Design review of a minibinder against the KH domain of Era

The binder covers a largely hydrophobic surface where strands meet helices in the KH type-2 domain of the GTPase Era from Nocardioides sp. Loops and charged side chains border the site.

Target sequence: LRDELPHSVAVVVEEMGLREGRPDAKPLLDIHANVYVERDSQKGIIIGPKGARLRDIGTRARGQIEALLGTPVYLDLHVKIAK

Starting binder, 94 residues: SIIKILEQLIKIYESAKELSEKQKEHLKTPKKMLKIPKDKESHQKLLDDLKKEADSLEEKIENSDDEDEVIENDKKLIIVYIIIAIFDPNYKPN

This is the structural model for those sequences.
């Protein structure tokens, strides 16, 4: 199990911007990020059963980002294989 | 005011990302990050603290014999990496 946990992941924020059409008093920050791993087995571990682990990672990350920035955040998070 | 801060963050992120890609093509000297204004001095401290937390989690994972602890700390580490990536697109984990 330990050998399959990715200790060498890379996270890349591909896009970050304010969502259009929102009033200045209620901004929403859109963040699109990829988690890159080396192998399919590592991807499966991060995603977890029915995507539950990735969903939990995303929810917790969004909460911390919101606390840091003081604004609502939309976080779109995907796991991809690095070549 | 919050909009202005967010727009500044987005601009800094985009500038740093573009320079990193060009620097890979043209530089033979040590990598240089953009200087951050004084408002971003707290930003740099936040980044330093997050990187220290990542280092601590990496050490806990490396030194642990408890599978449940490794799994939980790995989740925490990925969360920290996501936050770092928002503020420093050029960060490379150890």
């Amino acid at each position: 199990l330990r050998d399959e946990l990715p200790h060498s992941v890379a996270v890349v924020v591909e896009e970050m911007g304010l969502r259009e059409g929102r009033p200045d008093a209620k901004p929403l920050l859109d963040i699109h990020a990829n988690v890159y791993v080396e192998r399919d087995s590592q991807k499966g571990i991060i995603i977890g059963p029915k995507g539950a682990r990735l969903r939990d990672i995303g929810t917790r990350a969004r909460g911390q980002i919101e606390a840091l920035l003081g604004t609502p955040v939309y976080l779109d998070l995907h796991v991809k294989i690095a070549k | 005011s919050i909009i202005k801060i967010l727009e500044q963050l987005i601009k800094i992120y985009e500038s740093a990302k573009e320079l990193s890609e060009k620097q890979k093509e043209h530089l033979k000297t040590p990598k240089k990050m953009l200087k951050i204004p004084k408002d971003k001095e707290s930003h740099q401290k936040l980044l330093d603290d997050l990187k220290k937390e990542a280092d601590s989690l990496e050490e806990k994972i490396e030194n642990s014999d408890d599978e449940d602890e490794v799994i939980e700390n790995d989740k925490k580490l990925i969360i920290v990496y996501i936050i770092i990536a928002i503020f420093d697109p050029n960060y490379k984990p150890n």

All structures and binding outcomes here come from computation, not experiment. At the start, binder helix 4 lies across target Val11, Ile57 and Ile65, while helix 1 covers target Met16, Leu18 and Leu69. Target residues are labelled as such, and all others are the binder's. Each variant is made from and compared with the parent sequence, the best design so far, and its mutations carry forward only where stated.

1. Glu72Ala/Ala85Lys alters two helix 4 residues: Glu72 forms a salt bridge with target Arg60, and Ala85 rests on target Val11. Predicted affinity is far lower, and no reliable pose emerges. Placing a charge against a hydrophobic strand is a likely cause, though the removed salt bridge may contribute.

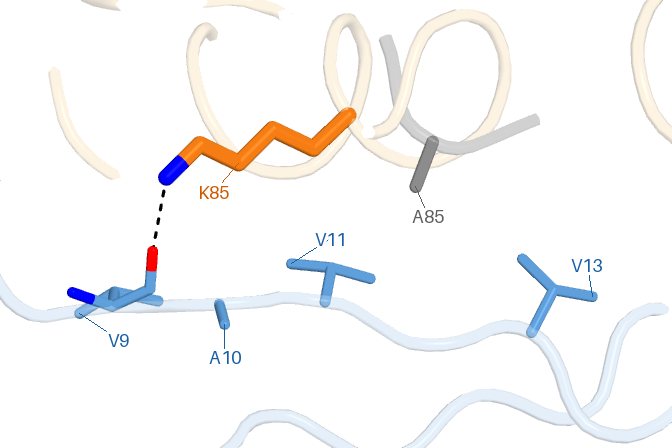
Ala85Lys beside target Val11 and Val13, with the old side chain gray, the new one orange and target residues blue. Each close-up shows one of several predicted models, with close polar atoms joined by dashes; the text counts only contacts that most of the models share.

2. Glu7Ala/Lys17Arg/Asp74Asn changes two residues that graze target Leu18 and Glu14, respectively, and an aspartate paired with target Arg53. Predicted affinity is essentially unchanged. Ala7 and Arg17 make no lasting contact, and Asn74 only brushes the target, so this salt bridge appears dispensable.

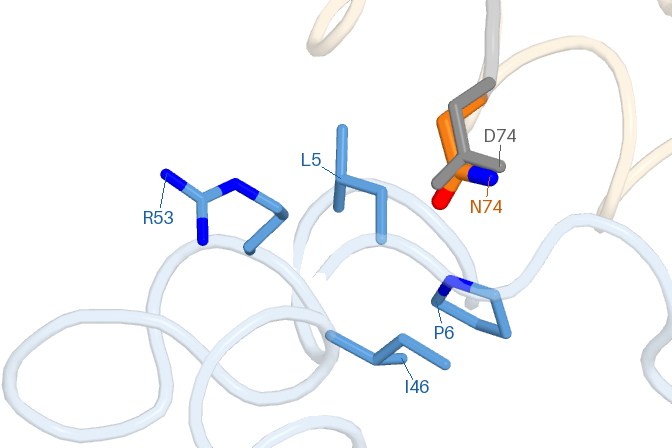
Asp74Asn with target Leu5, Pro6, Ile46 and Arg53.

3. Leu6Pro/Asp65Asn/Ile78Ala replaces a leucine against target Leu18, Pro27, Leu69 and Thr71, an aspartate paired with target Arg2, and an isoleucine on target Ile46 and Ile57. The variant roughly matches the parent sequence in silico. Pro6 and Asn65 disengage, while Ala78 keeps target Ile57. The binder shifts, and new contacts from Ile5, Ile12 and Tyr13 may compensate.

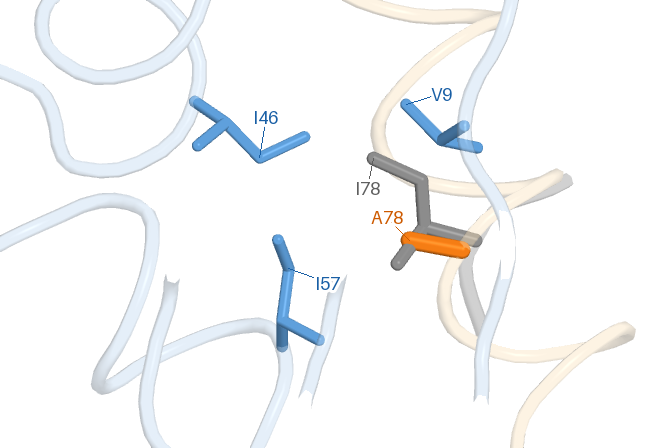
Ile78Ala with target Val9, Ile46 and Ile57.

4. Leu6Phe/Asp66Thr/Ile86Lys changes the same leucine, a loop residue with no stable partner, and an isoleucine nestled among target Met16, Ile31 and Ile65. A large predicted loss follows, with no dependable pose. Burying lysine in that nonpolar patch is the likeliest explanation, although it is not tested alone.

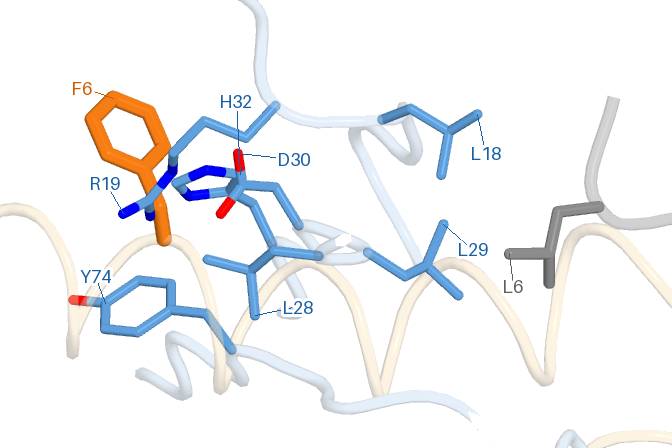
Leu6Phe laid onto the earlier design's pose, near target Leu18, Leu28 and Leu29.

5. Ile12Ser/Ala85Leu exchanges a helix 1 residue lacking steady contact and the alanine on target Val11. This variant outperforms the parent sequence in silico, and both mutations carry forward. Leu85 reaches target Val11 and Val13, while the Ile61 and Ser64 backbones gain hydrogen bonds to target His7. Since Ser12 remains unengaged, fuller coverage of the hydrophobic strand probably explains the result. Glu72 loses its salt bridge, suggesting that lysine was the greater problem in variant 1.

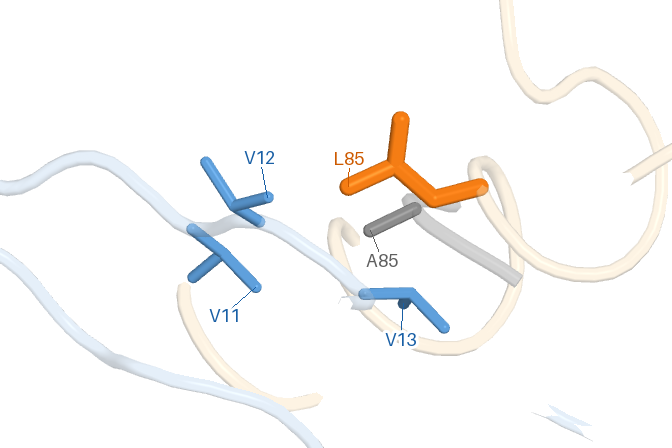
Ala85Leu with target Val11, Val12 and Val13.

6. Tyr13Arg/Ile61Glu replaces a tyrosine that lies on target Val13 and Met16 and hydrogen-bonds to the strand backbone, plus the isoleucine at target His7. Predicted affinity decreases. In a shifted pose, Arg13 only skims target Leu69 and Gly70, and Glu61 hydrogen-bonds to target Ser8. That bond presumably cannot repay the lost contacts.

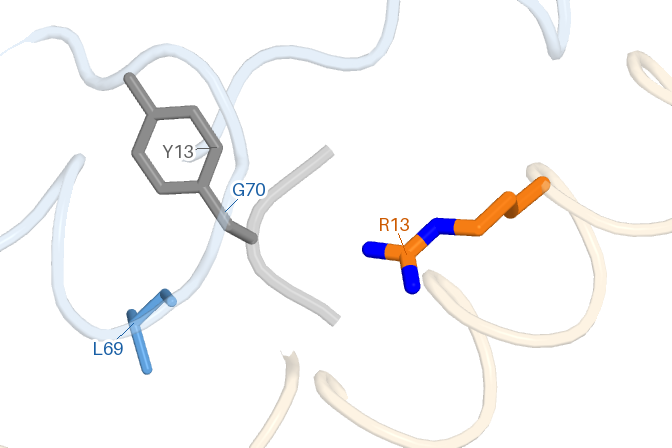
Tyr13Arg near target Leu69 and Gly70, with the old binder laid onto the new pose.

7. Lys75Leu/Ile79Ser acts opposite a target helix. Lys75 lies along target Arg53 and Ile57 and pairs with target Asp56, while Ile79 contacts target Arg60 and Ala61. The pair is predicted to impair binding. The pose shifts, Leu75 keeps the packing without the salt bridge, and Ser79 hydrogen-bonds to the backbone of target Ile57. Either the lost charge pair or the lost nonpolar bulk could be responsible.

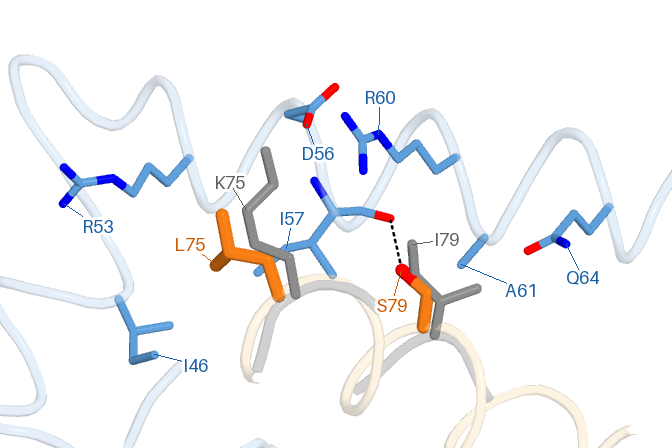
Lys75Leu/Ile79Ser with target Arg53, Asp56, Ile57, Arg60 and Ala61.

8. Ile82Leu/Ile86Val makes conservative swaps at residues touching target Leu77 and the target Met16, Ile31 and Ile65 patch, respectively. Predicted affinity holds level. Leu82 adds target Val11, and Val86 gives up only target Ile31. Both sites seem to accept modest changes that stay aliphatic.

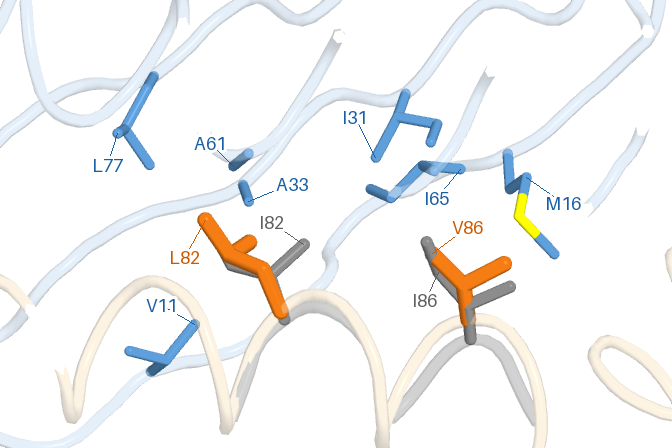
Ile82Leu/Ile86Val with target Val11, Met16, Ile31, Ile65 and Leu77.

9. Asp66Tyr/Ile79Leu alters a loop residue grazing target Leu5 and the isoleucine on target Arg60 and Ala61. The variant underperforms in silico. It docks differently, with Leu79 on target Val11 and Tyr66 unengaged. Together with variant 7, this hints that isoleucine's shape matters at position 79, though neither isolates it.

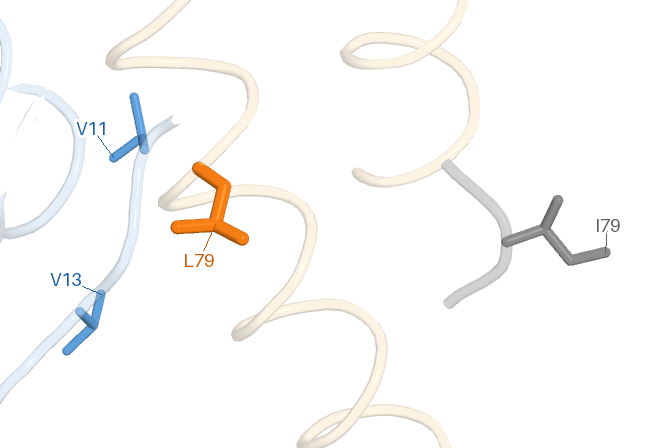
Ile79Leu near target Val11 and Val13, with the old binder laid onto the new pose.

10. Asp65Tyr/Ile78Met/Ile86Trp changes the partner of target Arg2 and two isoleucines: Ile78 meets target Val11, Val35, Ile46 and Ile57, and Ile86 meets target Met16, Ile31 and Ile65. Predicted affinity decreases sharply, and the binder cannot be placed with confidence. Tryptophan may be too bulky where isoleucine and valine fit, but the other mutations could share the blame.

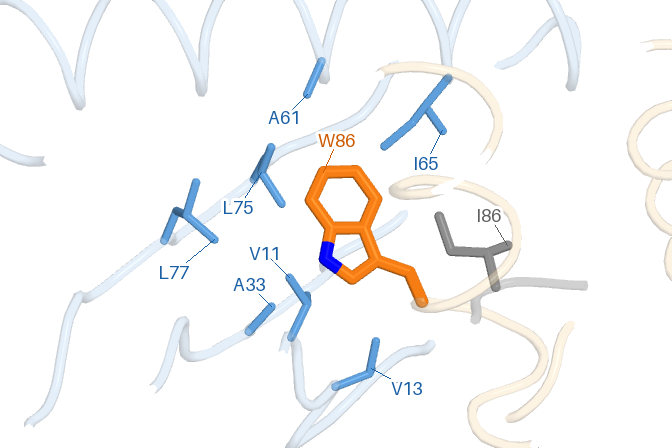
Ile86Trp with target Val13, Ala33, Ile65 and Leu75.

11. Leu9Gly/Val70Gln replaces a leucine on target Met16 and Leu69 and a valine on target Leu5, Pro6 and His7. The result is a predicted loss. The binder shifts, leaving Gly9 scarcely touching target Leu18 and Gln70 without a partner. Reduced hydrophobic contact is the probable cause, and glycine may also loosen helix 1.

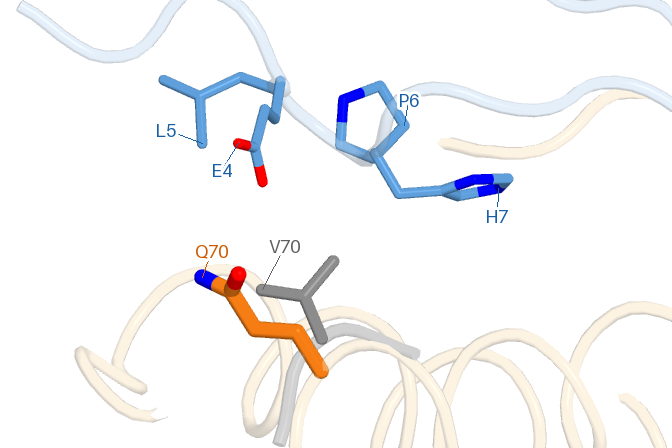
Val70Gln with target Leu5, Pro6 and His7.

12. His26Asn/Pro30Thr/Lys40Pro changes three residues in helices 2 and 3, none in steady contact with the target. Predicted affinity is far higher, and this becomes the parent sequence. Asn26 settles on target Gly70, Thr30 hydrogen-bonds to the backbone of target Leu69 and Gly70, and Pro40 stays unengaged. The pose shifts, bringing Ile2 onto target Leu69 and Ile5 onto target Met16 and Leu18. Replacing proline plausibly relaxes helix 2 while offering a hydroxyl to exposed target backbone, but the three contributions cannot be separated.

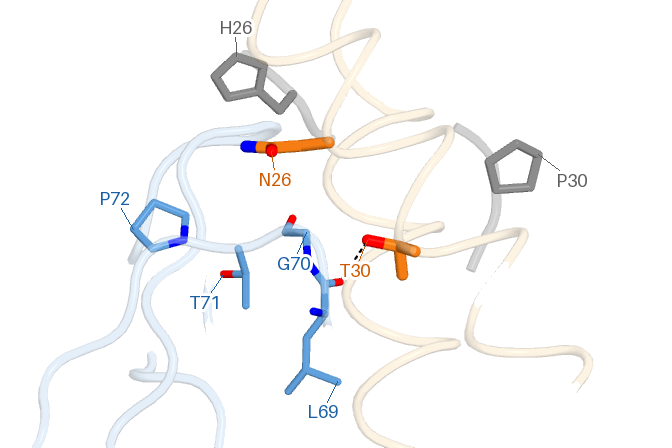
His26Asn/Pro30Thr near target Leu69 and Gly70, with the old binder laid onto the new pose.

13. Asn26Ser/Asp66Gly shortens the residue on target Gly70 and a loop residue now brushing target Arg2. No appreciable change in binding is predicted. Ser26 keeps the contact, although Thr30 loses its bond to target Gly70. Neither that bond nor asparagine itself seems essential.

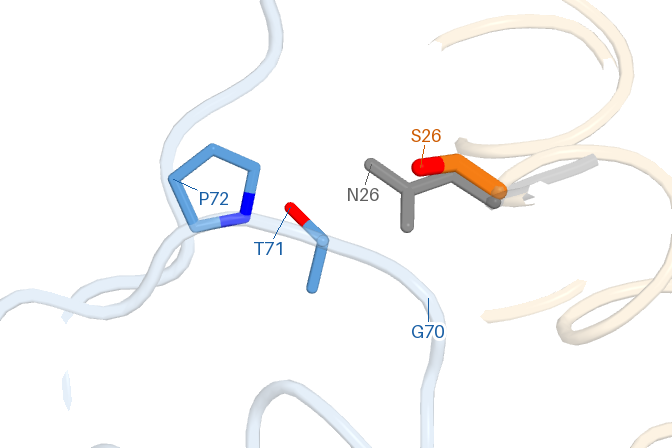
Asn26Ser with target Gly70, Thr71 and Pro72.

14. Ser12Thr/Ile82Phe alters a serine now hydrogen-bonded to the backbone of target Ala25 and an isoleucine lightly touching the hydrophobic surface around target Ile65 and Leu77. Predicted affinity is lower. Phe82 contacts target Val13, Ile31, Ala33, Ile65 and Leu75, while Thr12 trades the hydrogen bonds for target Pro27. Helix 1 loses contacts with target Leu18 and Asp24, so the ring or the threonine may disturb how the binder sits.

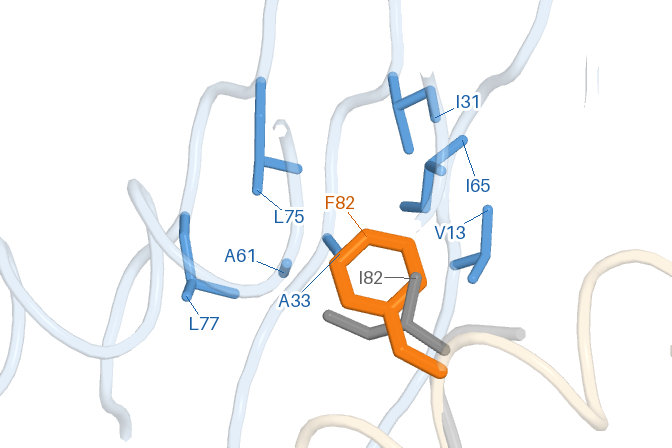
Ile82Phe with target Val13, Ile31, Ala33, Ile65 and Leu75.

15. Ser12Lys/Glu25Lys/Asp74Ala replaces the same serine, an unengaged glutamate and an aspartate resting on target Pro6. The variant is on a par with the parent sequence in silico. Lys12 lies against target Leu18 and Asp24, while Lys25 and Ala74 have no stable partners. Ala16 and Gln23 gain packing against target Ala25, perhaps offsetting the lost hydrogen bonds.

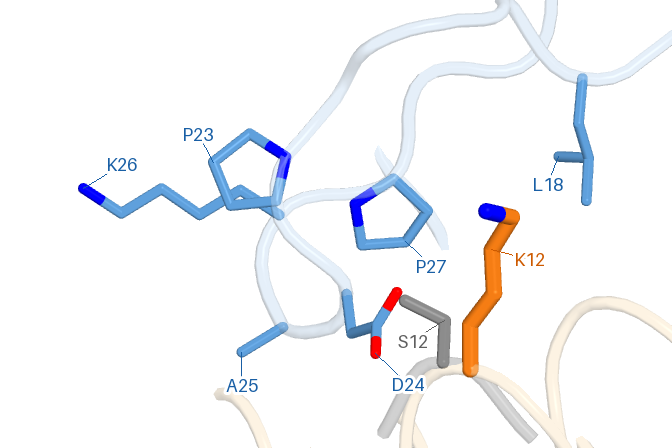
Ser12Lys with target Leu18, Asp24 and Ala25.

16. Ser12Tyr/Ser15His enlarges the serines at target Ala25 and Asp24, respectively. Predicted affinity stays about the same. Tyr12 keeps the backbone-to-backbone bond and reaches target Leu18, Arg22 and Pro27, while His15 makes only glancing contact. This loop apparently accommodates larger side chains without rewarding them.

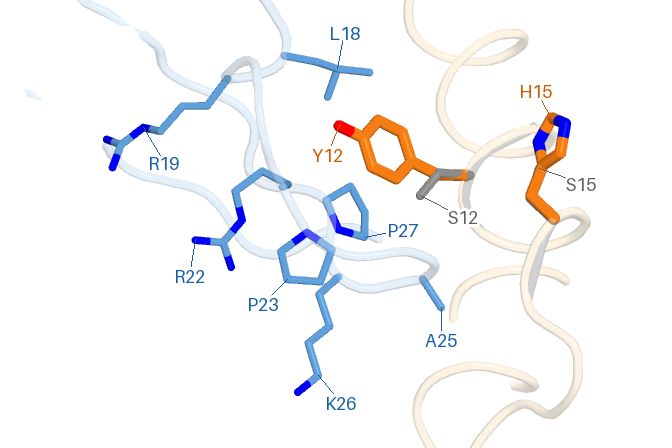
Ser12Tyr/Ser15His with target Leu18, Arg22, Ala25 and Pro27.

17. Gln8Val/Glu62His changes residues that just reach target Leu18 and His7, respectively. The predicted effect on binding is neutral. Val8 sits more closely on target Leu18, and the His62 backbone hydrogen-bonds to target Arg2. The contacts do not clearly explain why these additions bring no benefit.

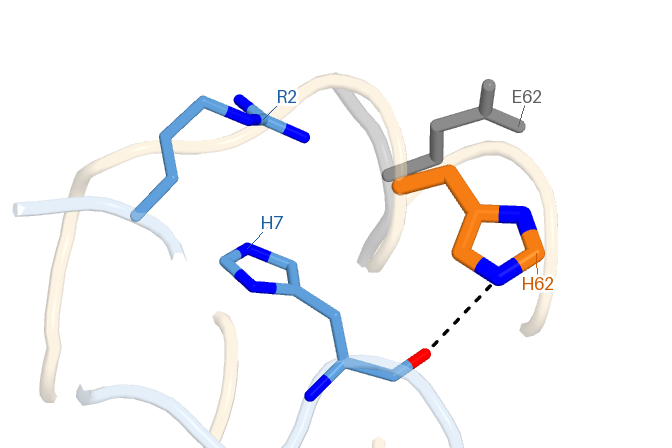
Glu62His with target Arg2 and His7.

18. Tyr13Phe/Asp66Phe/Leu85Met alters three separate sites. Tyr13 now rests on target Ala25 and Pro27 and hydrogen-bonds to the backbone of target Gly70, Asp66 brushes target Arg2, and Leu85 covers target Val11, Val12 and Val13. The combination is predicted to impair binding severely. Phe13 moves to target Val13, Glu15 and Met16, Phe66 is unengaged, and Met85 loses target Val12. Helix 1 reverts toward its earlier contacts, suggesting that the tyrosine hydroxyl helps hold the newer pose, though methionine may also fit less well.

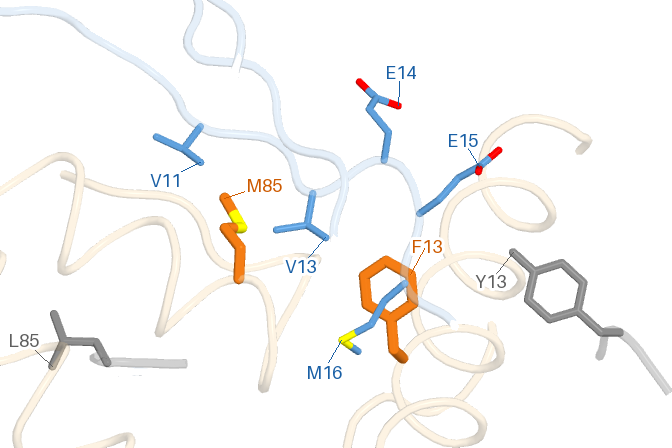
Tyr13Phe/Leu85Met near target Val11, Val13 and Met16, with the old binder laid onto the new pose.

19. Ser12Arg/Thr30Lys/Leu85His replaces the serine bonded to target Ala25, the threonine bonded to target Leu69 and Gly70, and the leucine on the target's valine-rich strand. The predicted loss is large. In a shifted pose, Arg12 and Lys30 disengage, while His85 touches target Val13 and hydrogen-bonds to the backbone of target Val11. Since position 12 tolerates lysine and tyrosine, the missing Thr30 bonds and a polar residue at 85 are the likelier causes.

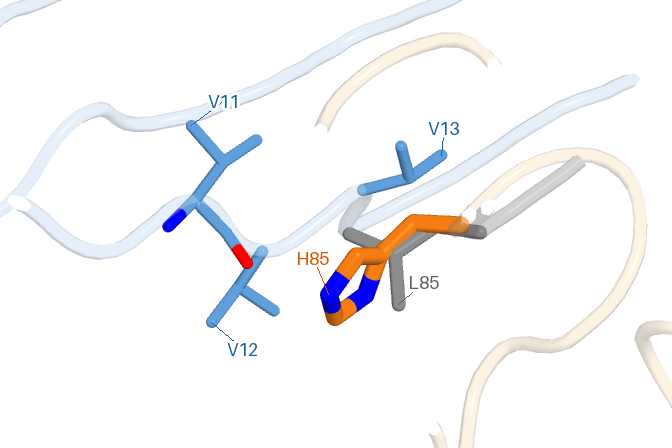
Leu85His with target Val11, Val12 and Val13.

The best design overall is variant 12, which carries Ile12Ser/His26Asn/Pro30Thr/Lys40Pro/Ala85Leu. It far outperforms the starting binder in silico, and its interface is predicted with confidence.

Final sequence: SIIKILEQLIKSYESAKELSEKQKENLKTTKKMLKIPKDPESHQKLLDDLKKEADSLEEKIENSDDEDEVIENDKKLIIVYIIILIFDPNYKPN

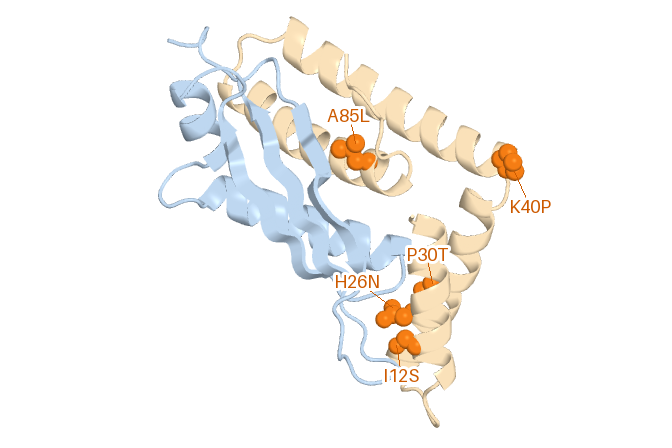
The final complex, with the target pale blue, the binder pale orange and side chains that differ from the start as orange spheres.

The predictions favor medium-sized aliphatic side chains along binder helix 4: leucine at 85 over target Val11 to Val13, isoleucine at 79 against target Arg60 and Ala61, isoleucine or leucine at 82, and isoleucine or valine at 86 against target Met16 and Ile65. Val70 and Ile78 extend this face, and Lys75 pairs with target Asp56. On helix 1, Ile2, Ile5 and Leu9 cover the area around target Met16, Leu18 and Leu69. The target backbone at Leu69 and Gly70 appears to want hydroxyl partners, supplied by Thr30 and Tyr13, with asparagine or serine alongside at 26. Binder positions 12 and 74 are comparatively permissive.

Because every variant combines mutations, these preferences remain inferences. With that limit, the predictions argue against charged or polar residues at binder positions 85 and 86, aromatic bulk at 82 and 86, stripping nonpolar contact from 9, 70 and 79, and removing the hydroxyls at 13 and 30.